Shaping a minibinder against a Hydra metalloendopeptidase

A histidine sits at the centre of the site considered here, on a metalloendopeptidase from Hydra vulgaris. It opens the HExxH motif with which such enzymes typically hold zinc.

The target sequence, possibly one domain of the protein, is: NKRELPSLWKNAAGQPRVPYVLNMSKGQDYSNVIIQSINMLNAHMKNYSCVKNPPVWVQKTNETDYVTFMTVPNDGCWSYVGKIGGSQQLNIGDGCEYTGIVLHEMLHAMGFIHEQSRCDRNTAVTIVYENIQTGIKK

The starting minibinder, of 63 residues, is: GRLTGLQAERRFKAYAAQGMSDDEIEDAIMRDAAEAEPGDNPNLLTMLELRIILQAFIREKNQ

Here is the predicted structure of the unmutated complex.
Amino acid sequence: NKRELPSLWKNAAGQPRVPYVLNMSKGQDYSNVIIQSINMLNAHMKNYSCVKNPPVWVQKTNETDYVTFMTVPNDGCWSYVGKIGGSQQLNIGDGCEYTGIVLHEMLHAMGFIHEQSRCDRNTAVTIVYENIQTGIKK
Amino acid sequence: GRLTGLQAERRFKAYAAQGMSDDEIEDAIMRDAAEAEPGDNPNLLTMLELRIILQAFIREKNQ
């Protein structure tokens, strides 16, 4: 039986969605590795067949809360932890353009600091947001 | 977790190039992270983050 995972990011219909845009105007165009990372994480999430309505990243349309991927050079790799409301930046500066780093920053934005539900043993683990200090850049 | 995302990615590629199975790769990297020197670098993955990232890498490799 499928289970619903909690999510900090929900659209107007209550679906767990993280809206995003890409803004490469401030530095190098790392859109290829960013899109690859988005596709990797979404594919992983969608293949949790025992999870009802898994959280996924979607291109922004008219949502007010969303992530802007930036590539500001010499500003490092970082994301706010969790949803801060409004546009929030996620930066992939020079030296950060690797899927492992981009995925890490995406997990920060989703608020992942505890166990995630796993399907392989018919076991669910609730993502726990207790003690998350939102708004901190990491 | 005591590996960065870049370290995890590099180790994943190295172990895959050696022909290790998916389970062997995941186990090896989780062990590497558990045995690594502790630190407070904000780029270090938690063990949960590492597992999620490894499973995403495995899924992409098998596409």

All structures and outcomes below are predictions from a model, and none has been checked by experiment.

That histidine, the target's His104, meets three binder residues: Leu45 from a loop, and Glu49 and Ile53 from the third helix. This helix also lies against the target's hydrophobic Met40, Leu103 and Leu107, while the binder's first helix reaches the target between Tyr98 and Ile101. A script makes each set of swaps on the best binder so far, called the working design. Swapped residues are always the binder's, and the partners they touch are the target's.

Design 1 puts alanine in place of Gly5, glutamate in place of Ala34 and methionine in place of Phe57. Gly5 grazes Gly100 and Ile101, Ala34 has no lasting partner, and Phe57 rests on Met40, Gly100 and Leu103. By the model, the variant is less likely to bind. It has no reliable placement, perhaps because flexible methionine replaces a broad ring, though the swaps cannot be separated.

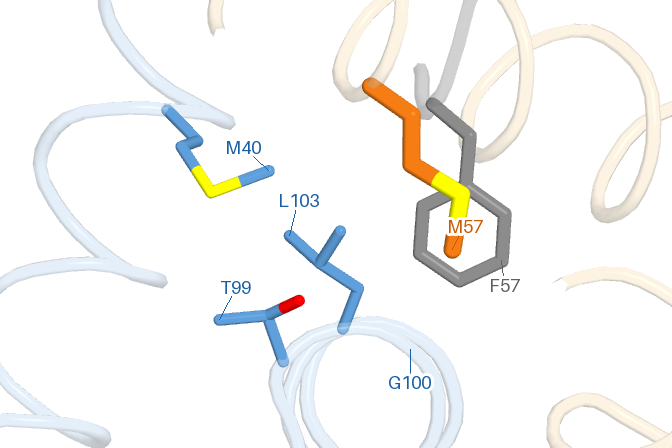
Methionine (orange) in place of Phe57 (gray), with the target's Met40, Gly100 and Leu103 in blue. These views use one predicted model apiece and draw its polar contacts as dashes; the text goes by what most predictions agree on, which may be fewer bonds.

Design 2 has threonine in place of Glu9, a first-helix residue that hydrogen-bonds to Thr99 and to the backbone of Thr99 and Gly100. It is predicted to bind far more weakly, and its position becomes uncertain. A carboxylate suits the exposed backbone amides at the start of a target helix, and threonine probably lacks both the reach and the charge.

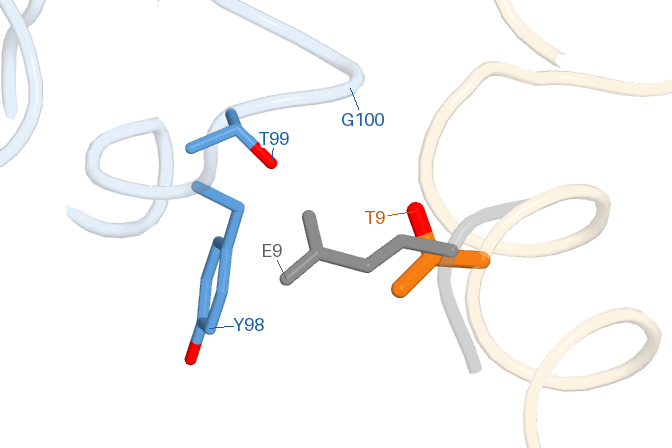
Threonine in place of Glu9, beside the target's Tyr98, Thr99 and Gly100.

Design 3 combines methionine in place of Glu9 with phenylalanine in place of Gln55, which touches His44 and hydrogen-bonds to the target's Tyr48. The model finds it much less likely to bind and settles on no arrangement. Neither new side chain can reproduce the old hydrogen bonds, a plausible cause.

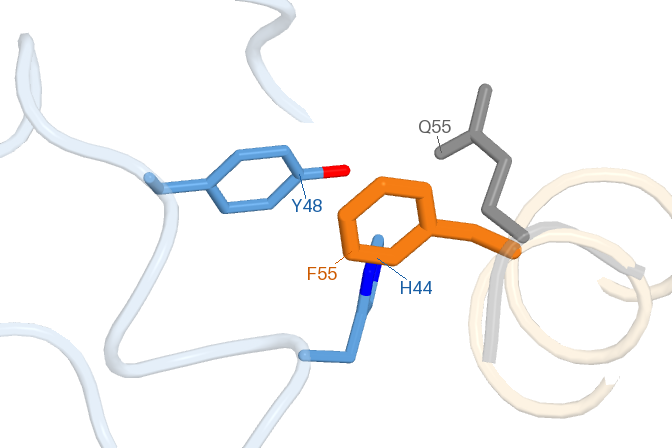
Phenylalanine in place of Gln55, overlaid on the earlier pose, with the target's His44 and Tyr48.

Design 4 carries asparagine in place of Arg51, which lies near the similarly charged Arg118, and leucine in place of Ile53, which nestles against Leu103, His104 and Leu107. Predicted binding is far weaker, with no dependable complex. Any relief of repulsion may be outweighed by leucine's different branching.

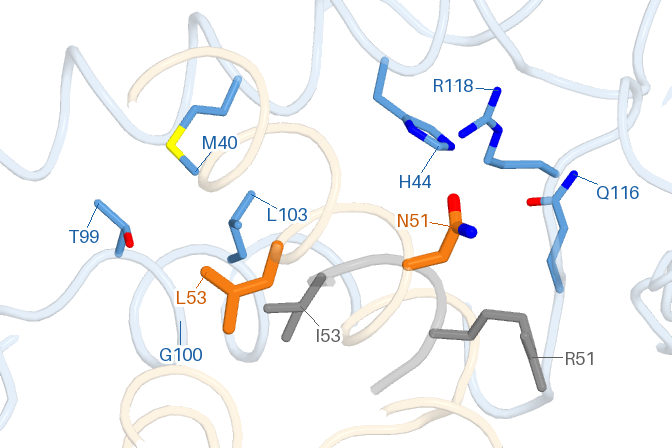
Leucine in place of Ile53 and asparagine in place of Arg51, with the target's Leu103 and Arg118.

Design 5 changes only that hydrophobic contact, with alanine in place of Ile53. It is far less likely to bind, by the model, which cannot dock it with confidence. A methyl group presumably leaves empty the space that isoleucine fills against the target helix.

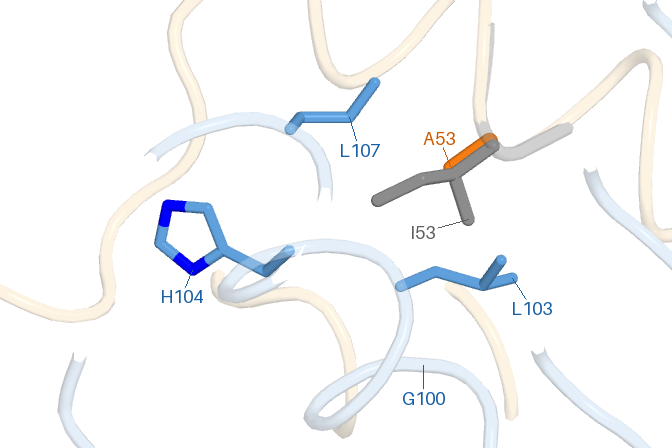
Alanine in place of Ile53, overlaid on the earlier pose, with the target's Leu103, His104 and Leu107.

Design 6 sets tyrosine in place of Leu48, which touches Glu115, and tryptophan in place of Ile52, which touches Leu107 and Phe112. It is predicted to bind more tightly and becomes the working design. The tyrosine adds His114, and the tryptophan spans Leu41, His44, Met45 and Leu107, although the binder's Phe57 loses Leu103. Wider coverage by the third helix may explain the gain, but neither ring can be credited alone.

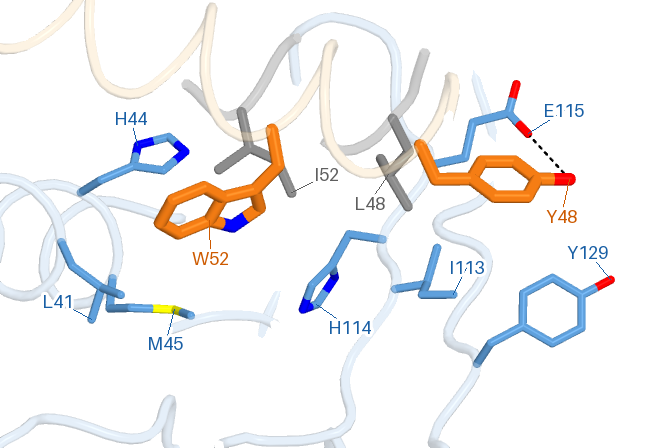
Tryptophan in place of Ile52 and tyrosine in place of Leu48, with the target's Leu41, His44, Met45, His114 and Glu115.

Design 7 introduces proline in place of Asp23, valine in place of Ile53 and arginine in place of Gln55. Asp23, in the second helix, forms salt bridges with Arg118 and Arg121, Ile53 holds its usual patch, and Gln55 leans on His44. The result is much less likely to bind, by the model. No trustworthy structure emerges, and lost charge pairing, a disturbed helix and thinner packing could each contribute.

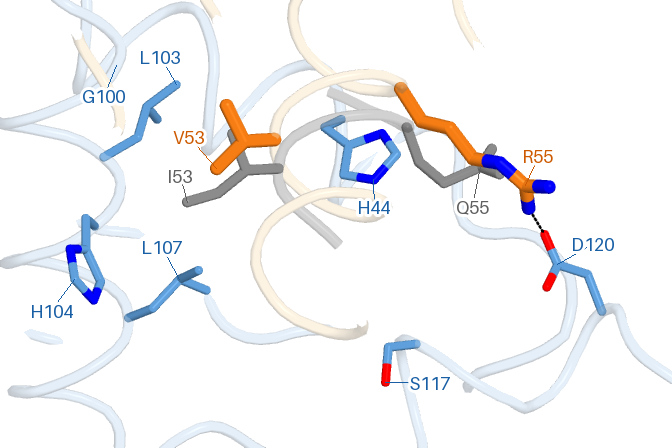
Valine in place of Ile53 and arginine in place of Gln55, with the target's His44, Leu103 and Leu107.

Design 8 has tryptophan in place of Pro42, a loop residue that brushes His104, with serine in place of Ile53 and tyrosine in place of Gln55. The prediction is far weaker binding and an unresolved position. Small, polar serine facing two target leucines is the likeliest culprit, given the result with alanine.

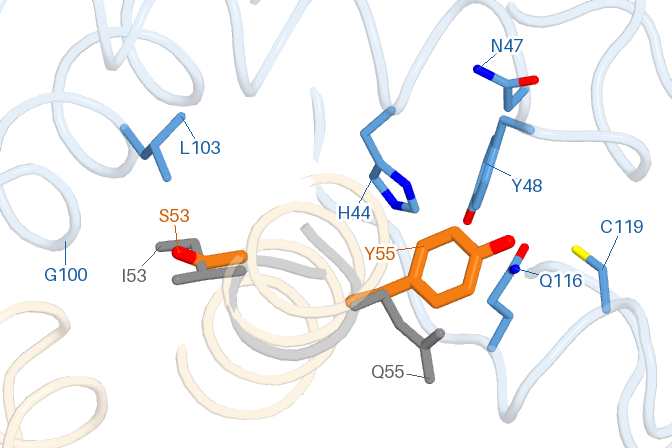
Tyrosine in place of Gln55 and serine in place of Ile53, overlaid on the earlier pose, with the target's His44, Asn47 and Leu103.

Design 9 puts glutamine in place of both the binder's Tyr48, which lies on His114 and Glu115, and Glu49, which touches Leu107 and hydrogen-bonds to His104 and His108. It is predicted to bind more weakly. Gln48 keeps its neighbours and adds a hydrogen bond to the Glu115 backbone, whereas Gln49 retains only Leu107. The lost histidine bonds probably outweigh the new one.

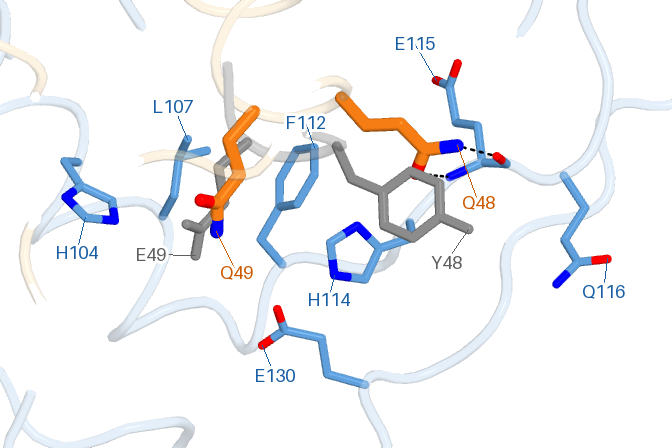
Glutamine in place of the binder's Glu49 and Tyr48, with the target's His104, Leu107, His114 and Glu115.

Design 10 makes one swap against His114 and Glu115, aspartate in place of the binder's Tyr48. By the model it is more likely to bind, and the swap is carried forward. The partners stay the same, so contacts do not explain the gain, though a small carboxylate may suit the neighbouring histidine.

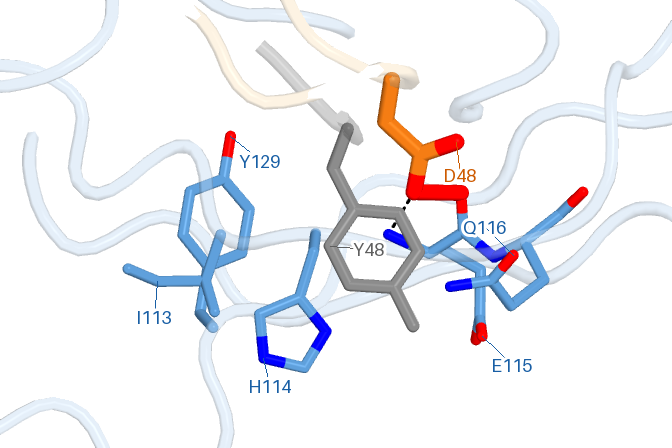
Aspartate in place of the binder's Tyr48, beside the target's His114 and Glu115.

Design 11 pairs alanine in place of Arg10, which only skims Tyr98, with lysine in place of Glu49, which bonds to His104 and touches Leu107 and Phe112. Much weaker binding is predicted, without a settled orientation. Reversing the charge beside the target's histidines is the more probable cause.

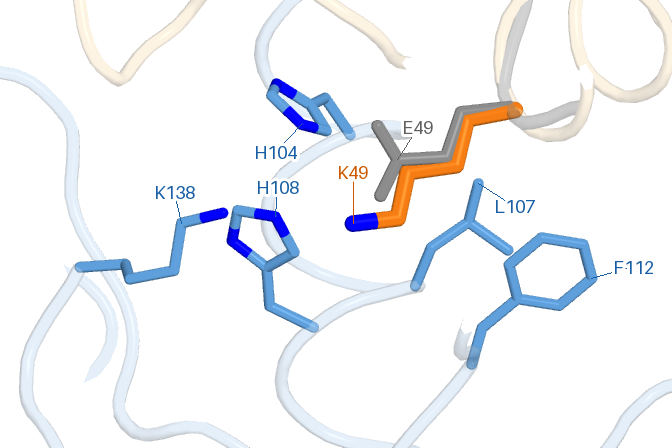
Lysine in place of Glu49, overlaid on the earlier pose, with the target's His104, Leu107 and His108.

Design 12 brings aspartate in place of Glu9, proline in place of Ile53 and tryptophan in place of Phe57. Together the old residues grip Met40 and the target helix from Thr99 to Leu107. The model rates this variant far less likely to bind and gives no credible placement. A shortened acid, a helix-breaking proline or an oversized ring could each be responsible.

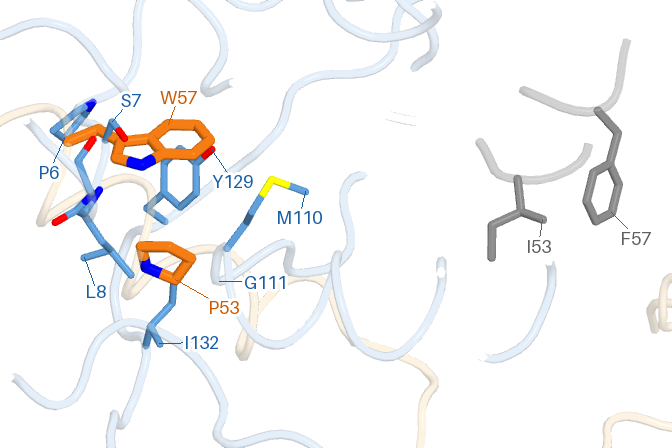
Tryptophan in place of Phe57 and proline in place of Ile53, with the target's Leu8, Trp9, Met110 and Tyr129.

Design 13 has just leucine in place of Phe57, whose ring covers Met40 and Gly100. It is predicted to bind far more weakly, and its contacts cannot be assigned. Hydrophobicity alone seems insufficient, perhaps because a flat ring fits best over the surface that glycine leaves open.

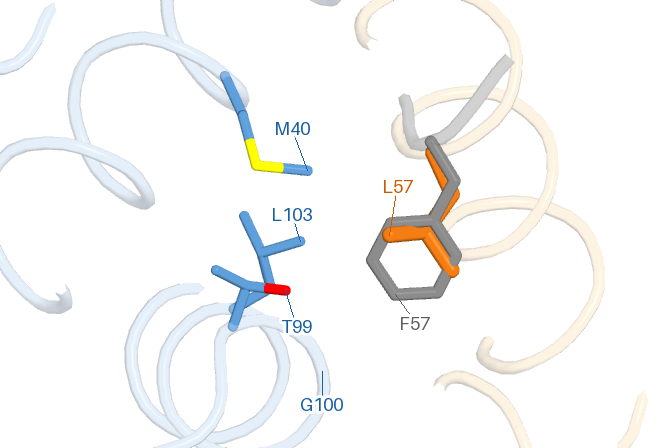
Leucine in place of Phe57, with the target's Met40, Gly100 and Leu103.

Design 14 puts isoleucine in place of Asp48, next to His114 and Glu115. This makes the binder much less likely to bind, by the model. Isoleucine keeps both partners, while the binder's Arg51 gains Ser117 and its Glu49 loses Phe112. These small shifts hardly account for the drop, but a branched, nonpolar group may be ill suited to this polar loop.

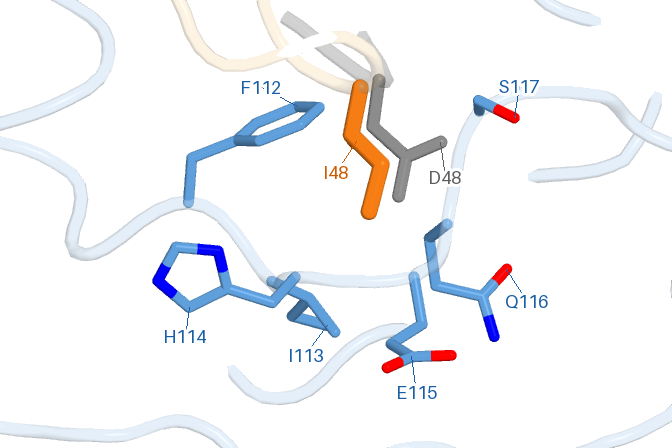
Isoleucine in place of Asp48, with the target's Phe112, His114, Glu115 and Ser117.

Design 15 carries methionine in place of Gly5, serine in place of Glu9 and tyrosine in place of Arg59. The first two sit by Gly100, while Arg59 hydrogen-bonds to His44 and lies along the target's Ala43, Asn47 and Tyr48. Binding is predicted to be far weaker, with no clear docking. Losing Glu9 could be enough, as design 2 suggests.

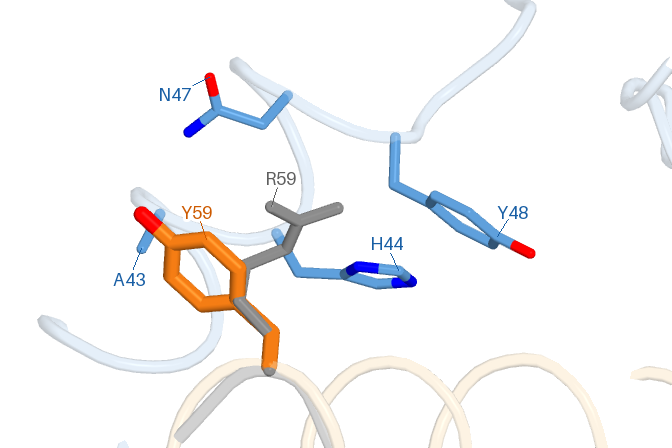
Tyrosine in place of Arg59, overlaid on the earlier pose, with the target's Ala43, His44 and Asn47.

Design 16 uses tyrosine in place of Glu9, glutamate in place of Arg51 and methionine in place of Arg59. Arg51 rests against Arg118, and the others have the partners already described. By the model, binding is far less likely. The complex is poorly defined, and any attraction to Arg118 apparently cannot offset the missing hydrogen bonds.

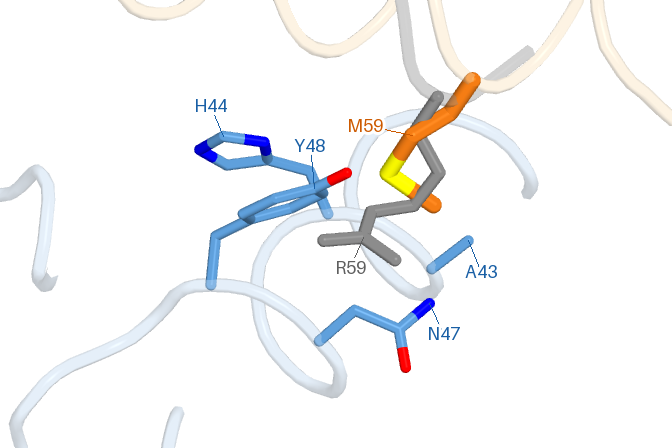
Methionine in place of Arg59, with the target's Ala43, His44, Asn47 and Tyr48.

Design 17 sets isoleucine in place of Ala56, which touches only His44, and phenylalanine in place of Arg59, on the same target helix. It is predicted to bind more tightly, and both swaps join the working design. Ile56 reaches Met40, Leu41, His44 and Leu103, while Phe59 covers Ala43, His44 and Asn47. Elsewhere in the binder, Gln55 regains His44, Glu49 loses Leu107 and Trp52 loses Leu41. Filling a hydrophobic gap between two target helices plausibly helps, though neither swap is tested alone.

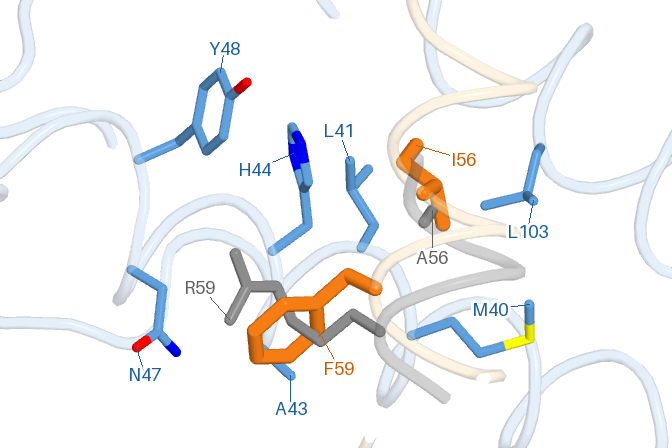
Phenylalanine in place of Arg59 and isoleucine in place of Ala56, with the target's Met40, Leu41, His44, Asn47 and Leu103.

Design 18 has aspartate in place of Asn41, isoleucine in place of Trp52 and tyrosine in place of Phe59. Asn41, in a loop, has no regular partner, Trp52 touches His44, Met45, Leu107, Phe112 and Gln116, and Phe59 sits as just described. The model finds it more likely to bind, so all three are kept. Asp41 stays free, Ile52 meets Leu107 and Glu115, and Tyr59 adds a hydrogen bond to Asn47. The binder's Glu26 gains a salt bridge with Arg118, although its Arg51 lies near that same positive charge and its Gln55 leaves His44. The new polar bonds may compensate for the smaller residue at position 52.

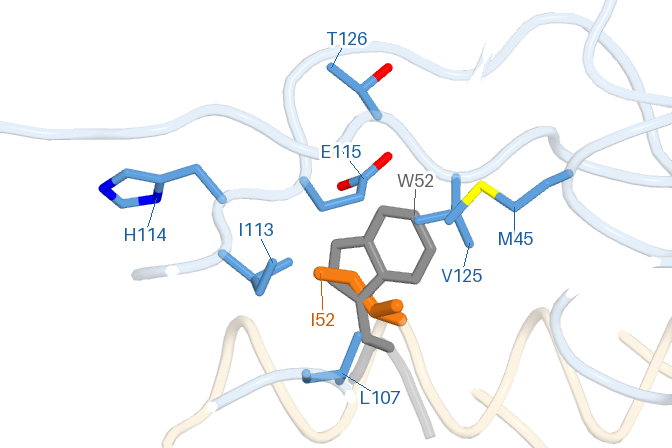
Isoleucine in place of Trp52, with the target's Met45, Leu107 and Glu115.

Design 18 is the best overall and is predicted to bind far more tightly than the starting binder, with a confidently modelled interface. It retains Asp41, Asp48, Ile56 and Tyr59 as changes, position 52 having returned to isoleucine.

Its sequence is: GRLTGLQAERRFKAYAAQGMSDDEIEDAIMRDAAEAEPGDDPNLLTMDELRIILQIFIYEKNQ

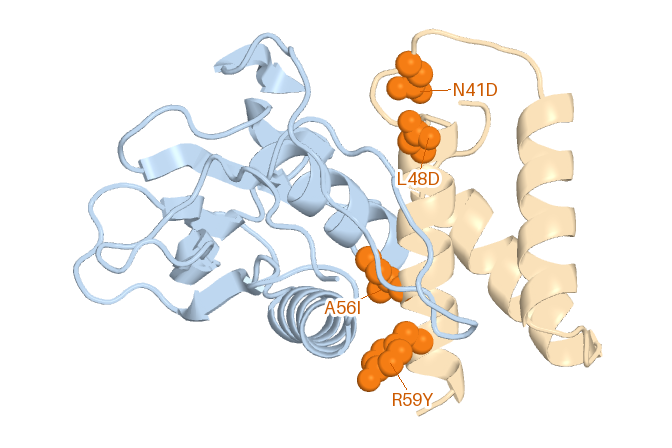
The whole final complex, with the target pale blue, the binder pale orange and side chains that differ from the start as orange spheres.

The predictions favor a binder helix that lays a closely fitted hydrophobic face across the target's Met40, Leu103, His104 and Leu107. The binder's Ile53 and Phe57 are its best-supported members, since a single swap at either is very costly. Ile56 extends that face and Tyr59 adds a ring and a hydrogen bond at its edge, though both arrive alongside other swaps. Position 52 accommodates isoleucine or tryptophan.

Around this core, the model favors three binder acids: Glu9 at the backbone of the target's Thr99 and Gly100, Glu49 at His104 and His108, and Asp48, which hydrogen-bonds to His114 in the final complex. The swaps to avoid, on these predictions, are those that replace Glu9, shrink or reshape Ile53, trade Phe57 for an aliphatic chain, neutralize or reverse Glu49, or put isoleucine at position 48.